Residue replacements in a nanobody against a Microvirga DUF6894 protein

The surface this binder covers is made of strands, helices and the loops beside them, with hydrophobic side chains lying alongside acidic and basic ones. It belongs to the target, a DUF6894 domain-containing protein from Microvirga. The binder is a nanobody (VHH) of 124 residues.

Target sequence, possibly one domain of the full protein: MPRYYFHLRSRDQFIWDQEGVDLPDPAMARGAAERAATELRSGLQESDPIYSWTVAVTDESDQLIHVASL

Starting binder sequence: QVQLQESGGGLVQAGGSLRLSCTTSGFISYFSVISWFRQAPGEEREFVGAIIVLGGATDYADSVKGRFTISRDNAKNTFYLQMNSLKTEDTAVYYCAKRHLFDPDDDLQSYDYWGQGTQVTVSS

Co-folded model of the target and the binder:
Amino acid sequence: MPRYYFHLRSRDQFIWDQEGVDLPDPAMARGAAERAATELRSGLQESDPIYSWTVAVTDESDQLIHVASL
Amino acid sequence: QVQLQESGGGLVQAGGSLRLSCTTSGFISYFSVISWFRQAPGEEREFVGAIIVLGGATDYADSVKGRFTISRDNAKNTFYLQMNSLKTEDTAVYYCAKRHLFDPDDDLQSYDYWGQGTQVTVSS
């Protein structure tokens, strides 16, 4: 099963996801990123450090699959 | 690799309080959800509550809302379950577990790491 990584990015910072999640295909990885981003947004305030961050989804070859806004 | 170990279980009278600890070996990243589960004899493992490391949001099962609180000691990579107003129905083995924040599956199989459990017994 392919593994996908969900890195956090901002203007000044990049936080690597070293663990990843095993998902069957890229569509599942895109859906996972968007669902989690939606849930996080509902709990965030503009003052939170991660409010303006994005999630960069990559595969095992470090190919960019998707970008989701938090 | 992350290892989890629960501690702080014991015997307590109904109405009492107890604080459980989940000590992690290694760094817990922003990509972690730390959850508490419990299992009484002859029953299935039941969700108690969770904390999302990214942002610190918490969620609880209806049966424990208002009585249990999850928190984190940032300096020690330790997560706590504060249990107040304990009832005999809270008697169980309590487990902490970790899953990836972005895993879309939120059932027991999504938890990659489990502690070995600590017994909580509430006497009437």
């Amino acid at each position: 099963m392919p593994r996908y990584y969900f890195h956090l990015r901002s203007r000044d910072q990049f936080i690597w996801d070293q663990e990843g999640v095993d998902l069957p295909d890229p569509a599942m990885a895109r859906g996972a990123a968007e669902r989690a981003a939606t849930e996080l947004r509902s709990g965030l305030q503009e003052s939170d450090p991660i409010y303006s961050w994005t999630v960069a989804v990559t595969d095992e070859s470090d190919q960019l699959i998707h970008v989701a806004s938090l | 690799q992350v290892q989890l170990q629960e501690s702080g279980g014991g015997l307590v009278q109904a109405g009492g309080s107890l604080r459980l600890s989940c000590t992690t070996s290694g760094f817990i990243s922003y990509f972690s959800v730390i959850s508490w589960f419990r299992q009484a004899p002859g029953e299935e493992r039941e969700f108690v509550g969770a904390i999302i490391v990214l942002g610190g949001a918490t969620d609880y099962a209806d049966s424990v809302k208002g009585r249990f609180t999850i928190s984190r000691d940032n300096a020690k990579n330790t997560f706590y379950l504060q249990m107040n107003s304990l009832k005999t129905e809270d008697t169980a083995v309590y487990y902490c577990a970790k899953r990836h924040l972005f895993d879309p599956d939120d059932d027991l199989q999504s938890y990659d790491y489990w502690g070995q459990g600590t017994q909580v017994t509430v006497s009437s």

Residues are numbered sequentially along each chain, with no antibody numbering scheme. Every structure here, and every gain, loss or tie in binding, is estimated by computation rather than measured. Each step makes replacements in the current lead, the best binder so far, and is compared with it. The starting design is the first lead.

Step 1. Does Y30→R/D103→A damage the interface with the target? Result: No, binding is predicted to benefit, and this variant becomes the current lead. In CDR1, R30 rests against target I15 as the tyrosine does. In CDR3, A103 gives up the aspartate's contact with target V21 but keeps the backbone hydrogen bond to target R35. Elsewhere, binder R99 gains a salt bridge to target E39, and binder D105 comes close to that same negative charge. Binder L54 and P104 lose their packing against target L8 and A32, respectively. The salt bridge may help, but neither replacement can be credited alone.

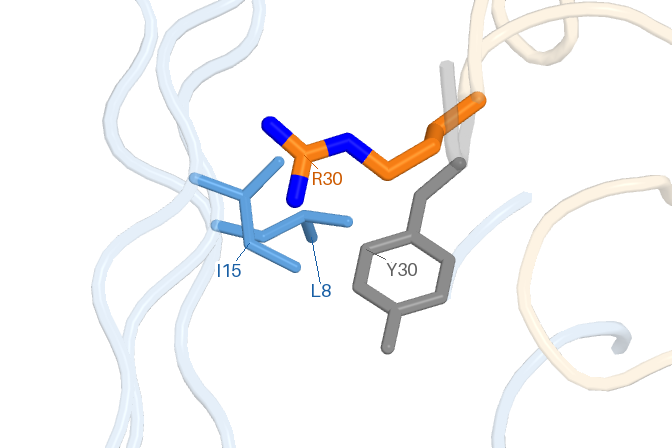
Y30→R near target L8 and I15, with the old side chain in gray, the new one in orange and target residues in blue. Here and below, any dashes link polar atoms that lie close in one sampled model; a bond that most other predictions lack is treated as absent in the text.

Step 2. After I52→N/L101→W, how well does the nanobody bind? Result: Less well than before, by prediction, so the lead stays. I52 in CDR2 lies against target E39 and L40, whereas asparagine only grazes L40. In CDR3, W101 still meets target L40 but lacks the leucine's backbone hydrogen bond to target R35. Either the thinner hydrophobic contact or the missing bond could be responsible.

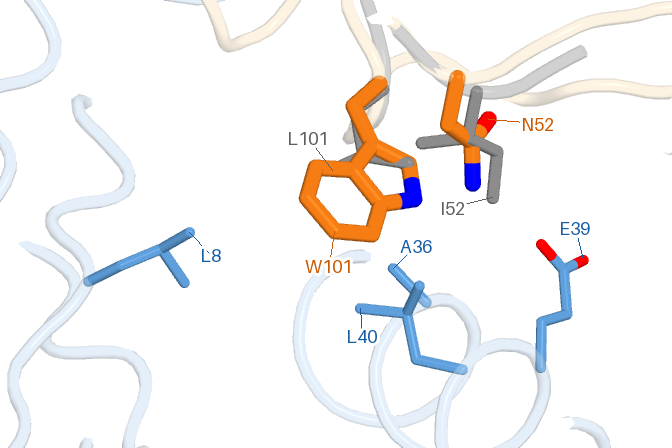
I52→N/L101→W with target L8, A36, E39 and L40.

Step 3. With A103→E, does the binder become less sticky toward the target? Result: Yes, it is modelled as less sticky, and alanine stays. Glutamate reaches target V21, but the backbone hydrogen bond to target R35 disappears. Binder D105 is no longer close to target E39, yet that relief does not make up the difference. A longer side chain seems to fit poorly here, even an acidic one near a target arginine.

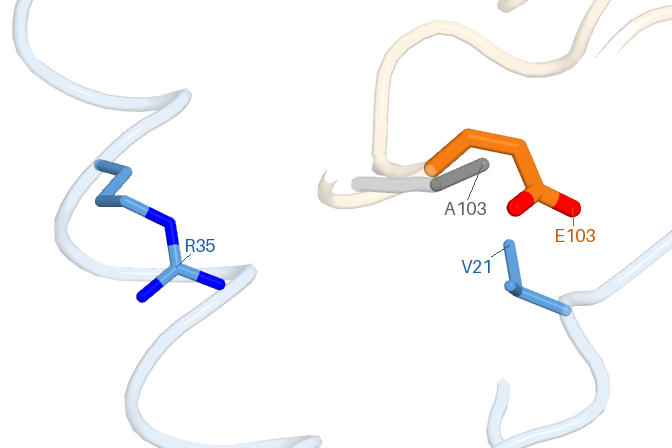
A103→E beside target V21 and R35.

Step 4. Does F31→M/F102→V improve binding? Result: No, predicted binding is far worse, and the pair is dropped. F31 in CDR1 spans target F6, L8, I15, W16 and D17, of which methionine keeps only F6 and L8. F102 in CDR3 sits against target F6, A33, A36 and V55. Valine keeps target F6, trades the rest for V21 and A32, and makes a backbone hydrogen bond to R35. Binder L54 and H100 pick up target L8 and F6, respectively, while binder P104 loses target L23. The rings probably fill this hydrophobic surface better, though their shares cannot be separated.

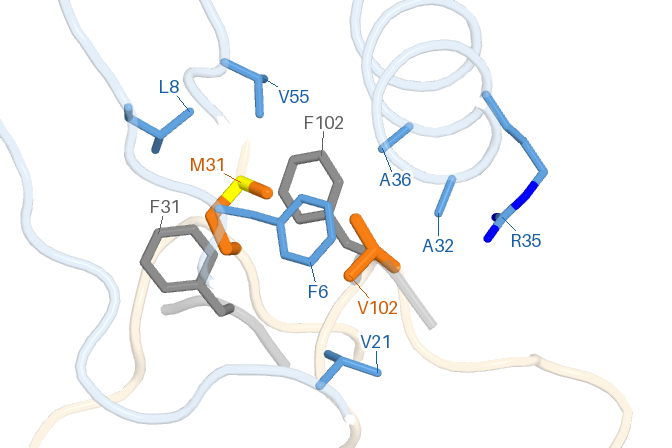
F31→M/F102→V among target F6, L8, V21, A32, R35, A36 and V55.

Step 5. Is binding gained or reduced with L101→A/P104→F? Result: Greatly reduced in the model, so the lead is unchanged. A101 merely brushes target A36, without the leucine's packing on target L40 or its backbone hydrogen bond to target R35. F104 lies against target M28, A32 and R35, in place of the proline's contact with target L23. Shortening the leucine and removing the proline's restraint on CDR3 may both be costly.

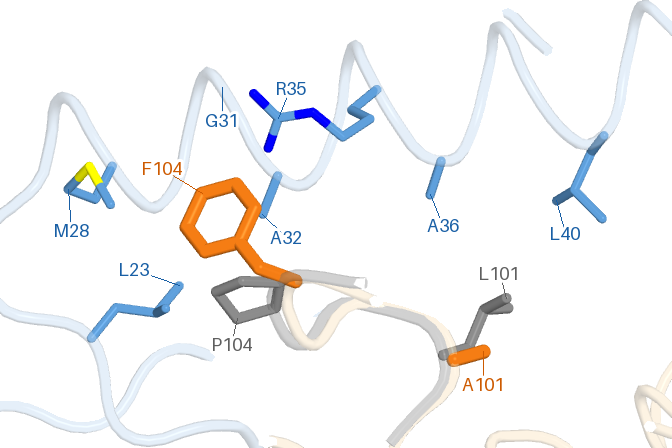
L101→A/P104→F with target L23, M28, A32, R35, A36 and L40.

Step 6. Say the binder carries F31→Y/L54→S. Gain, loss, or no real change in binding? Result: A predicted loss, and neither replacement is kept. Y31 preserves the phenylalanine's contacts and adds hydrogen bonding to the target backbone at F6, L8 and I15. In CDR2, L54 lightly touches target L8, I15 and L40, while serine makes no lasting contact. Binder R99 also loses its salt bridge to target E39. Burying a hydroxyl may cost more than its bonds repay, but the serine or the lost bridge could equally explain the decline.

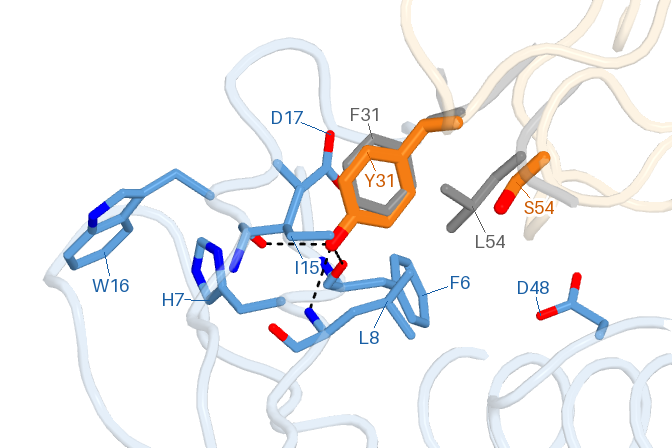
F31→Y/L54→S with target F6, L8, I15, W16, D17 and D48.

Step 7. Does R99→P harm the interface? Result: Yes, binding is expected to suffer badly, and arginine stays. R99 in CDR3 forms the salt bridge with target E39, despite lying near the positive target R35. The proline variant cannot be placed reliably on the target, so its contacts are unknown. Proline removes the charge and may also distort the loop.

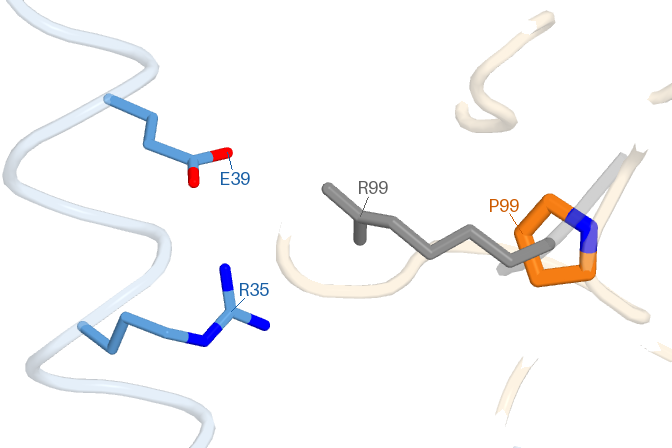
R99→P, with the variant laid onto the earlier design's pose, near target R35 and E39.

Step 8. How well does the binder hold on after G55→Y? Result: About as well as before, by prediction, and the lead keeps glycine. G55 in CDR2 has no stable contact with the target. Tyrosine reaches target P49 and I50, and binder H100 gains contact with target F6. There is evidently room for a ring, but the contacts do not explain why the extra packing brings no advantage.

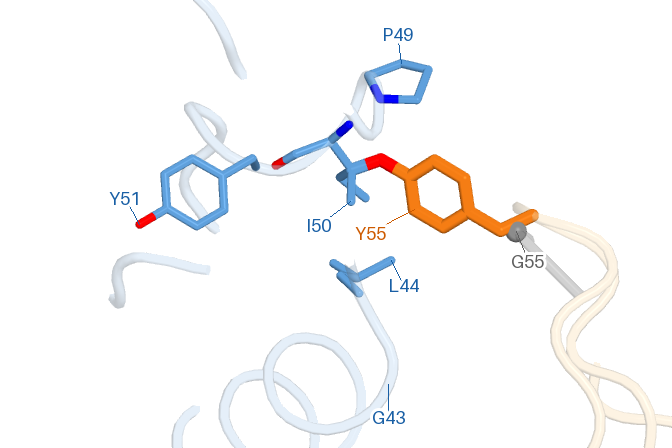
G55→Y near target G43, L44, P49, I50 and Y51.

Step 9. Does R99→H make the binder less sticky? Result: Yes, it is computed to be less sticky, and the variant is set aside. Histidine finds no steady partner on the target. Shorter than arginine and mostly uncharged at neutral pH, it avoids the like charge of target R35 but forfeits the salt bridge to target E39. That attraction appears to outweigh the repulsion.

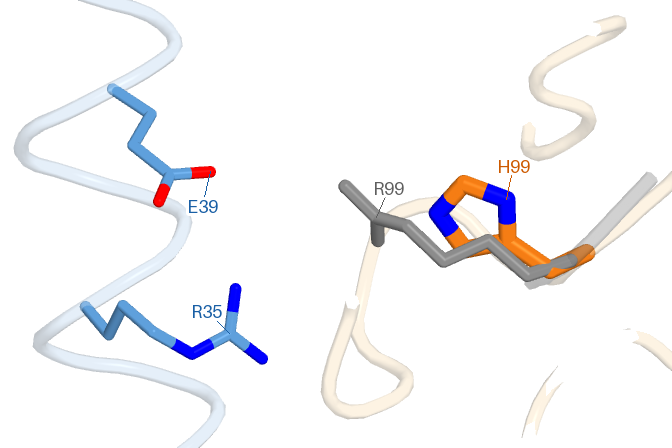
R99→H beside target R35 and E39.

Step 10. Does A103→V strengthen binding to the target? Result: No, it makes predicted binding much worse, and the lead stands. Valine only skims target V21 and R35 and loses the alanine's backbone hydrogen bond to the latter. Binder P104 now makes such a bond and touches target M28, while binder R99 and D105 both disengage from target E39. These shifts suggest that a branched side chain unsettles the surrounding loop.

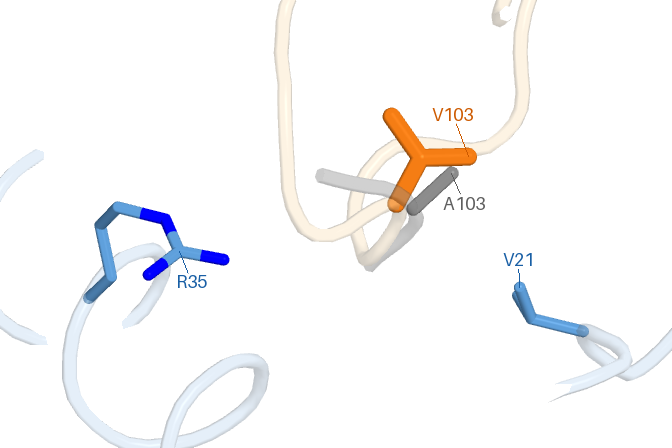
A103→V with target V21 and R35.

Step 11. Is binding raised or lowered by D105→E? Result: Neither; it is about the same in the model, and the replacement is not carried forward. D105 in CDR3 leans on target R35 and sits near the negative target E39. Glutamate loses the packing and retains the like-charge pairing. Exchanging one acid for another probably leaves the electrostatics much as they are.

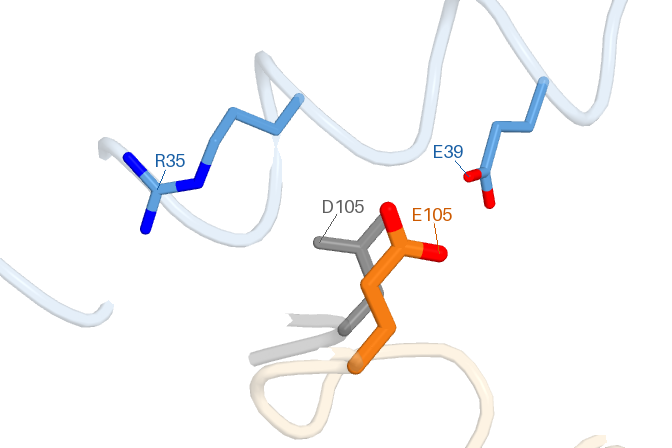
D105→E near target R35 and E39.

Step 12. Suppose L54→W/H100→R goes into the binder. Gain, loss, or no real change? Result: A large predicted loss, so the lead stays. W54 turns the leucine's glancing contacts into packing on target L40, I50 and W53. H100 in CDR3 hydrogen-bonds to target D17 and touches target V21. Arginine instead forms salt bridges with target D17 and E19, lies against E19 and hydrogen-bonds to the backbone of target G20. However, binder F31 loses target W16 and D17, and binder R99 loses its salt bridge. The bulkier pair seems to make new contacts at the expense of more valuable ones.

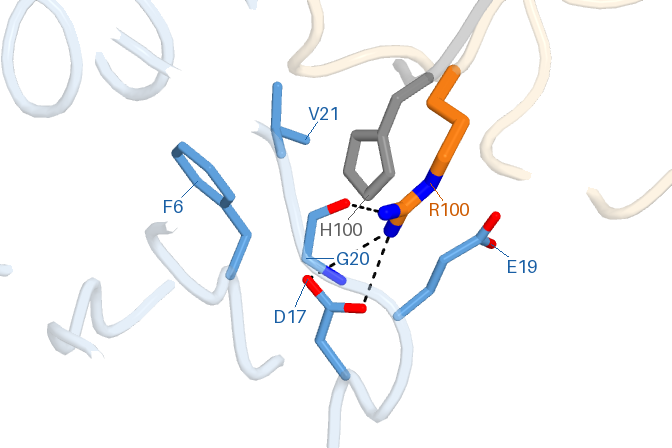
H100→R among target F6, D17, E19, G20 and V21.

Step 13. Is the interface damaged by R99→G? Result: Yes, computed binding falls sharply, and arginine is retained. Glycine has no side chain to pair with target E39 and makes no lasting contact, and binder P104 comes away from target L23. Histidine also loses the bridge but costs less than glycine or proline, which suggests that position 99 supports the loop's shape as well as supplying charge.

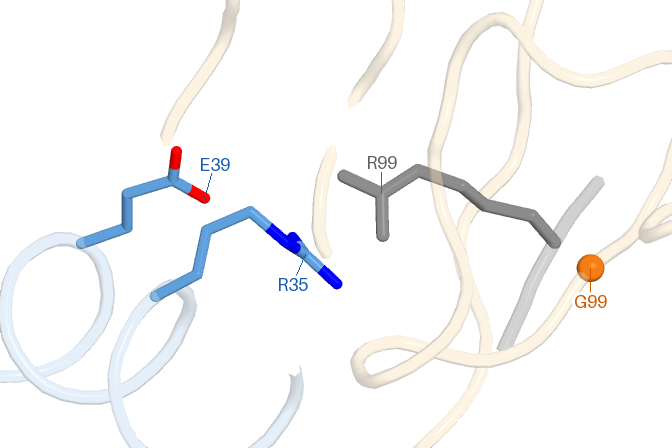
R99→G with target R35 and E39.

Step 14. After I52→Y, how well does the nanobody bind? Result: It is expected to bind about as well as before, and isoleucine stays. Tyrosine keeps the contact with target L40 and hydrogen-bonds to target E39, where isoleucine simply packs. Covering that target leucine may matter more than which side chain does it.

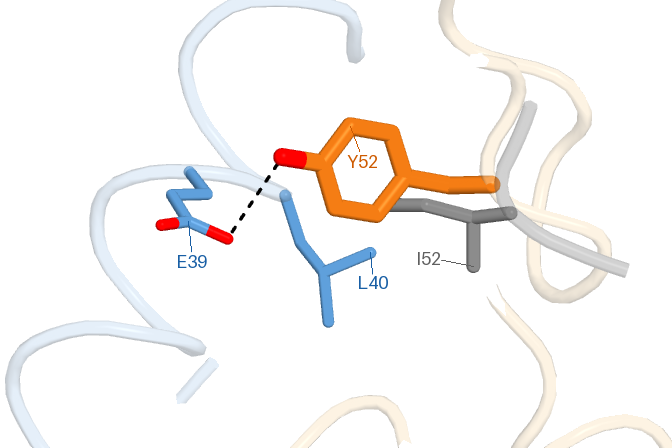
I52→Y beside target E39 and L40.

Step 15. With D105→P, does the binder lose stickiness toward the target? Result: No, it is predicted to become stickier, and this variant is now the current lead. Proline keeps the packing against target R35 and removes the negative charge near target E39. Binder F102 also gains contact with target L8. Since glutamate keeps the charge and brings no benefit, relief from repulsion is a plausible cause. Proline may also steady CDR3.

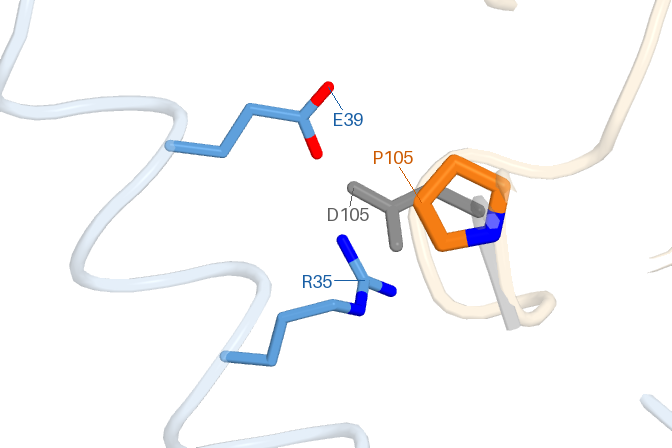
D105→P near target R35 and E39.

Step 16. Does I52→K/L101→Y improve binding? Result: No, modelled binding is worse, and the pair is dropped. Despite its positive charge, K52 hardly reaches target E39, and it loses the isoleucine's contact with target L40. Y101 lies against target A36 and L40 but lacks the backbone hydrogen bond to target R35. Binder R99 loses its salt bridge as well. Any of these losses could contribute.

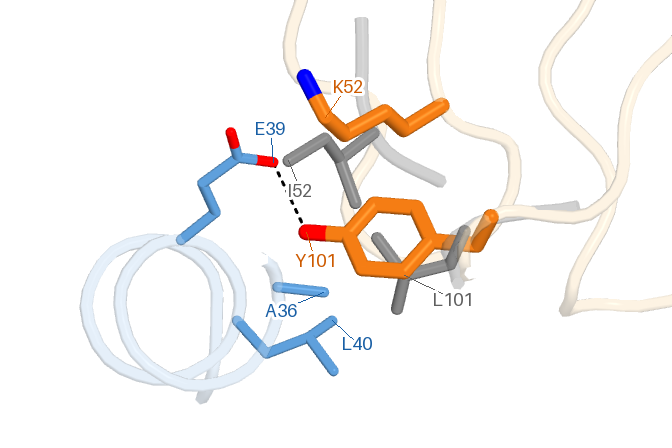
I52→K/L101→Y with target A36, E39 and L40.

Step 17. Is binding gained or reduced with A57→T/A103→W? Result: Much reduced, by prediction, and the lead holds. A57 in CDR2 just brushes target G43, and threonine has no steady contact. In the current lead, A103 touches target V21 and makes its backbone hydrogen bond to target R35. Tryptophan covers target V21 and L23 without that bond, while binder P104 loses target L23 and binder F102 loses target L8. The large ring may displace its neighbours, though a cost from threonine cannot be excluded.

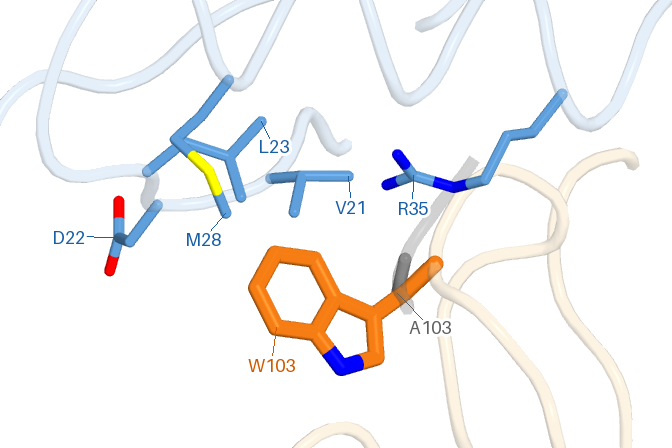
A103→W among target V21, D22, L23, M28 and R35.

Step 18. Say L101→H is built into the binder. Gain, loss, or no real change in binding? Result: A computed loss, so leucine stays. Histidine still meets target L40, but the backbone hydrogen bond to target R35 is gone, as it is in the tryptophan, alanine and tyrosine variants. This single replacement shows that position 101 matters in itself, perhaps because leucine packs while leaving the backbone placed to bond.

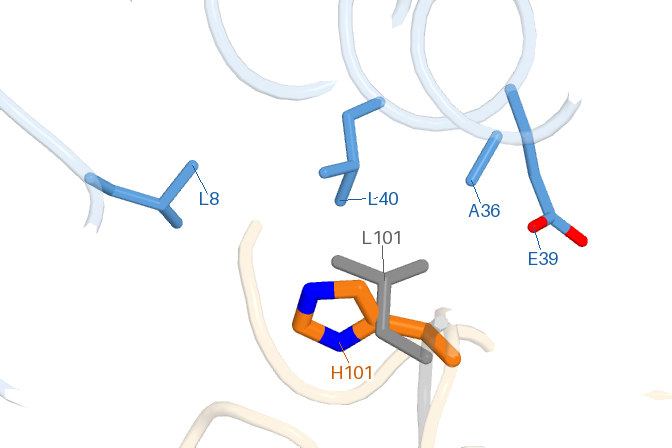
L101→H with target L8, A36, E39 and L40.

Step 19. Does A103→V damage the interface now that the binder carries P105? Result: Yes, binding is again predicted to suffer heavily, and alanine is kept. This time valine preserves both the contact with target V21 and the backbone hydrogen bond to target R35, but binder P104 loses target L23. Crowding within the loop is plausible, although the contacts only partly explain so large a drop.

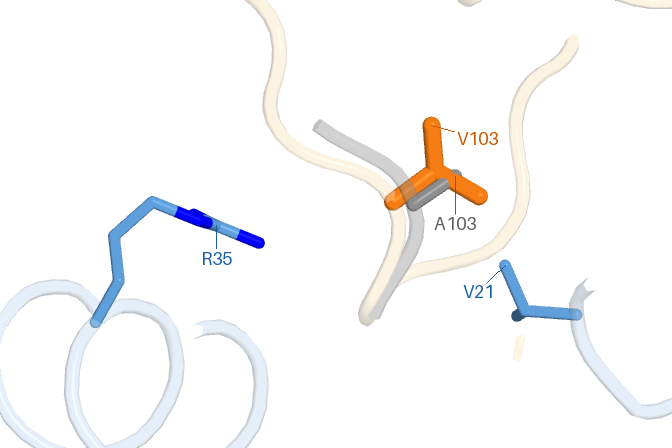
A103→V beside target V21 and R35.

The best design overall is the lead from step 15, which carries Y30→R/D103→A/D105→P. It is predicted to bind far better than the starting design, and its interface is modelled with confidence.

Final binder sequence: QVQLQESGGGLVQAGGSLRLSCTTSGFISRFSVISWFRQAPGEEREFVGAIIVLGGATDYADSVKGRFTISRDNAKNTFYLQMNSLKTEDTAVYYCAKRHLFAPPDDLQSYDYWGQGTQVTVSS

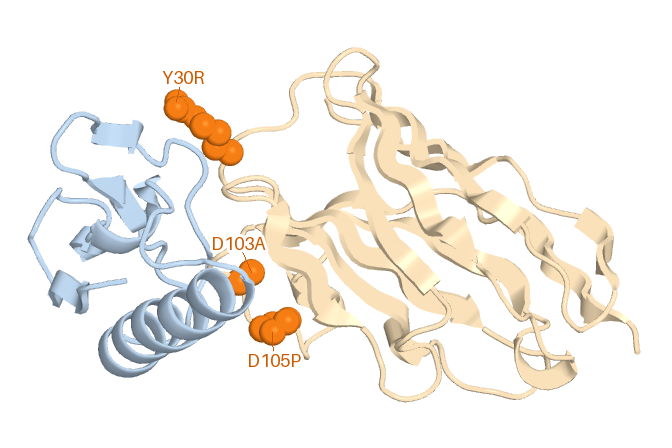
The whole final complex, with the target in pale blue, the binder in pale orange and the side chains that differ from the start as orange spheres.

Against this target, the predictions favor a hydrophobic centre built on two binder phenylalanines. F31 covers target F6, L8, I15, W16 and D17, and F102 covers target F6, L8, A33, A36 and V55. Beside them, binder H100 hydrogen-bonds to target D17 and binder P104 rests on target L23. Support for these four positions comes from paired replacements, so their individual weights are uncertain.

Single replacements give clearer guidance for the rest of CDR3. The predictions favor arginine at binder position 99 to pair with target E39, and leucine at 101 to cover target L40. They favor a small alanine at 103, which like L101 makes a backbone hydrogen bond to target R35, and proline over an acid at 105. CDR2 is more tolerant, accepting tyrosine at 52 or 55 with little predicted change in binding.

The changes to avoid are larger or branched side chains at binder position 103, rings at 101, loss of the arginine at 99, and shrinking both phenylalanines together. Added contacts alone do not ensure better predicted binding, especially when they come with the loss of the salt bridge to target E39 or of binder P104's contact with target L23.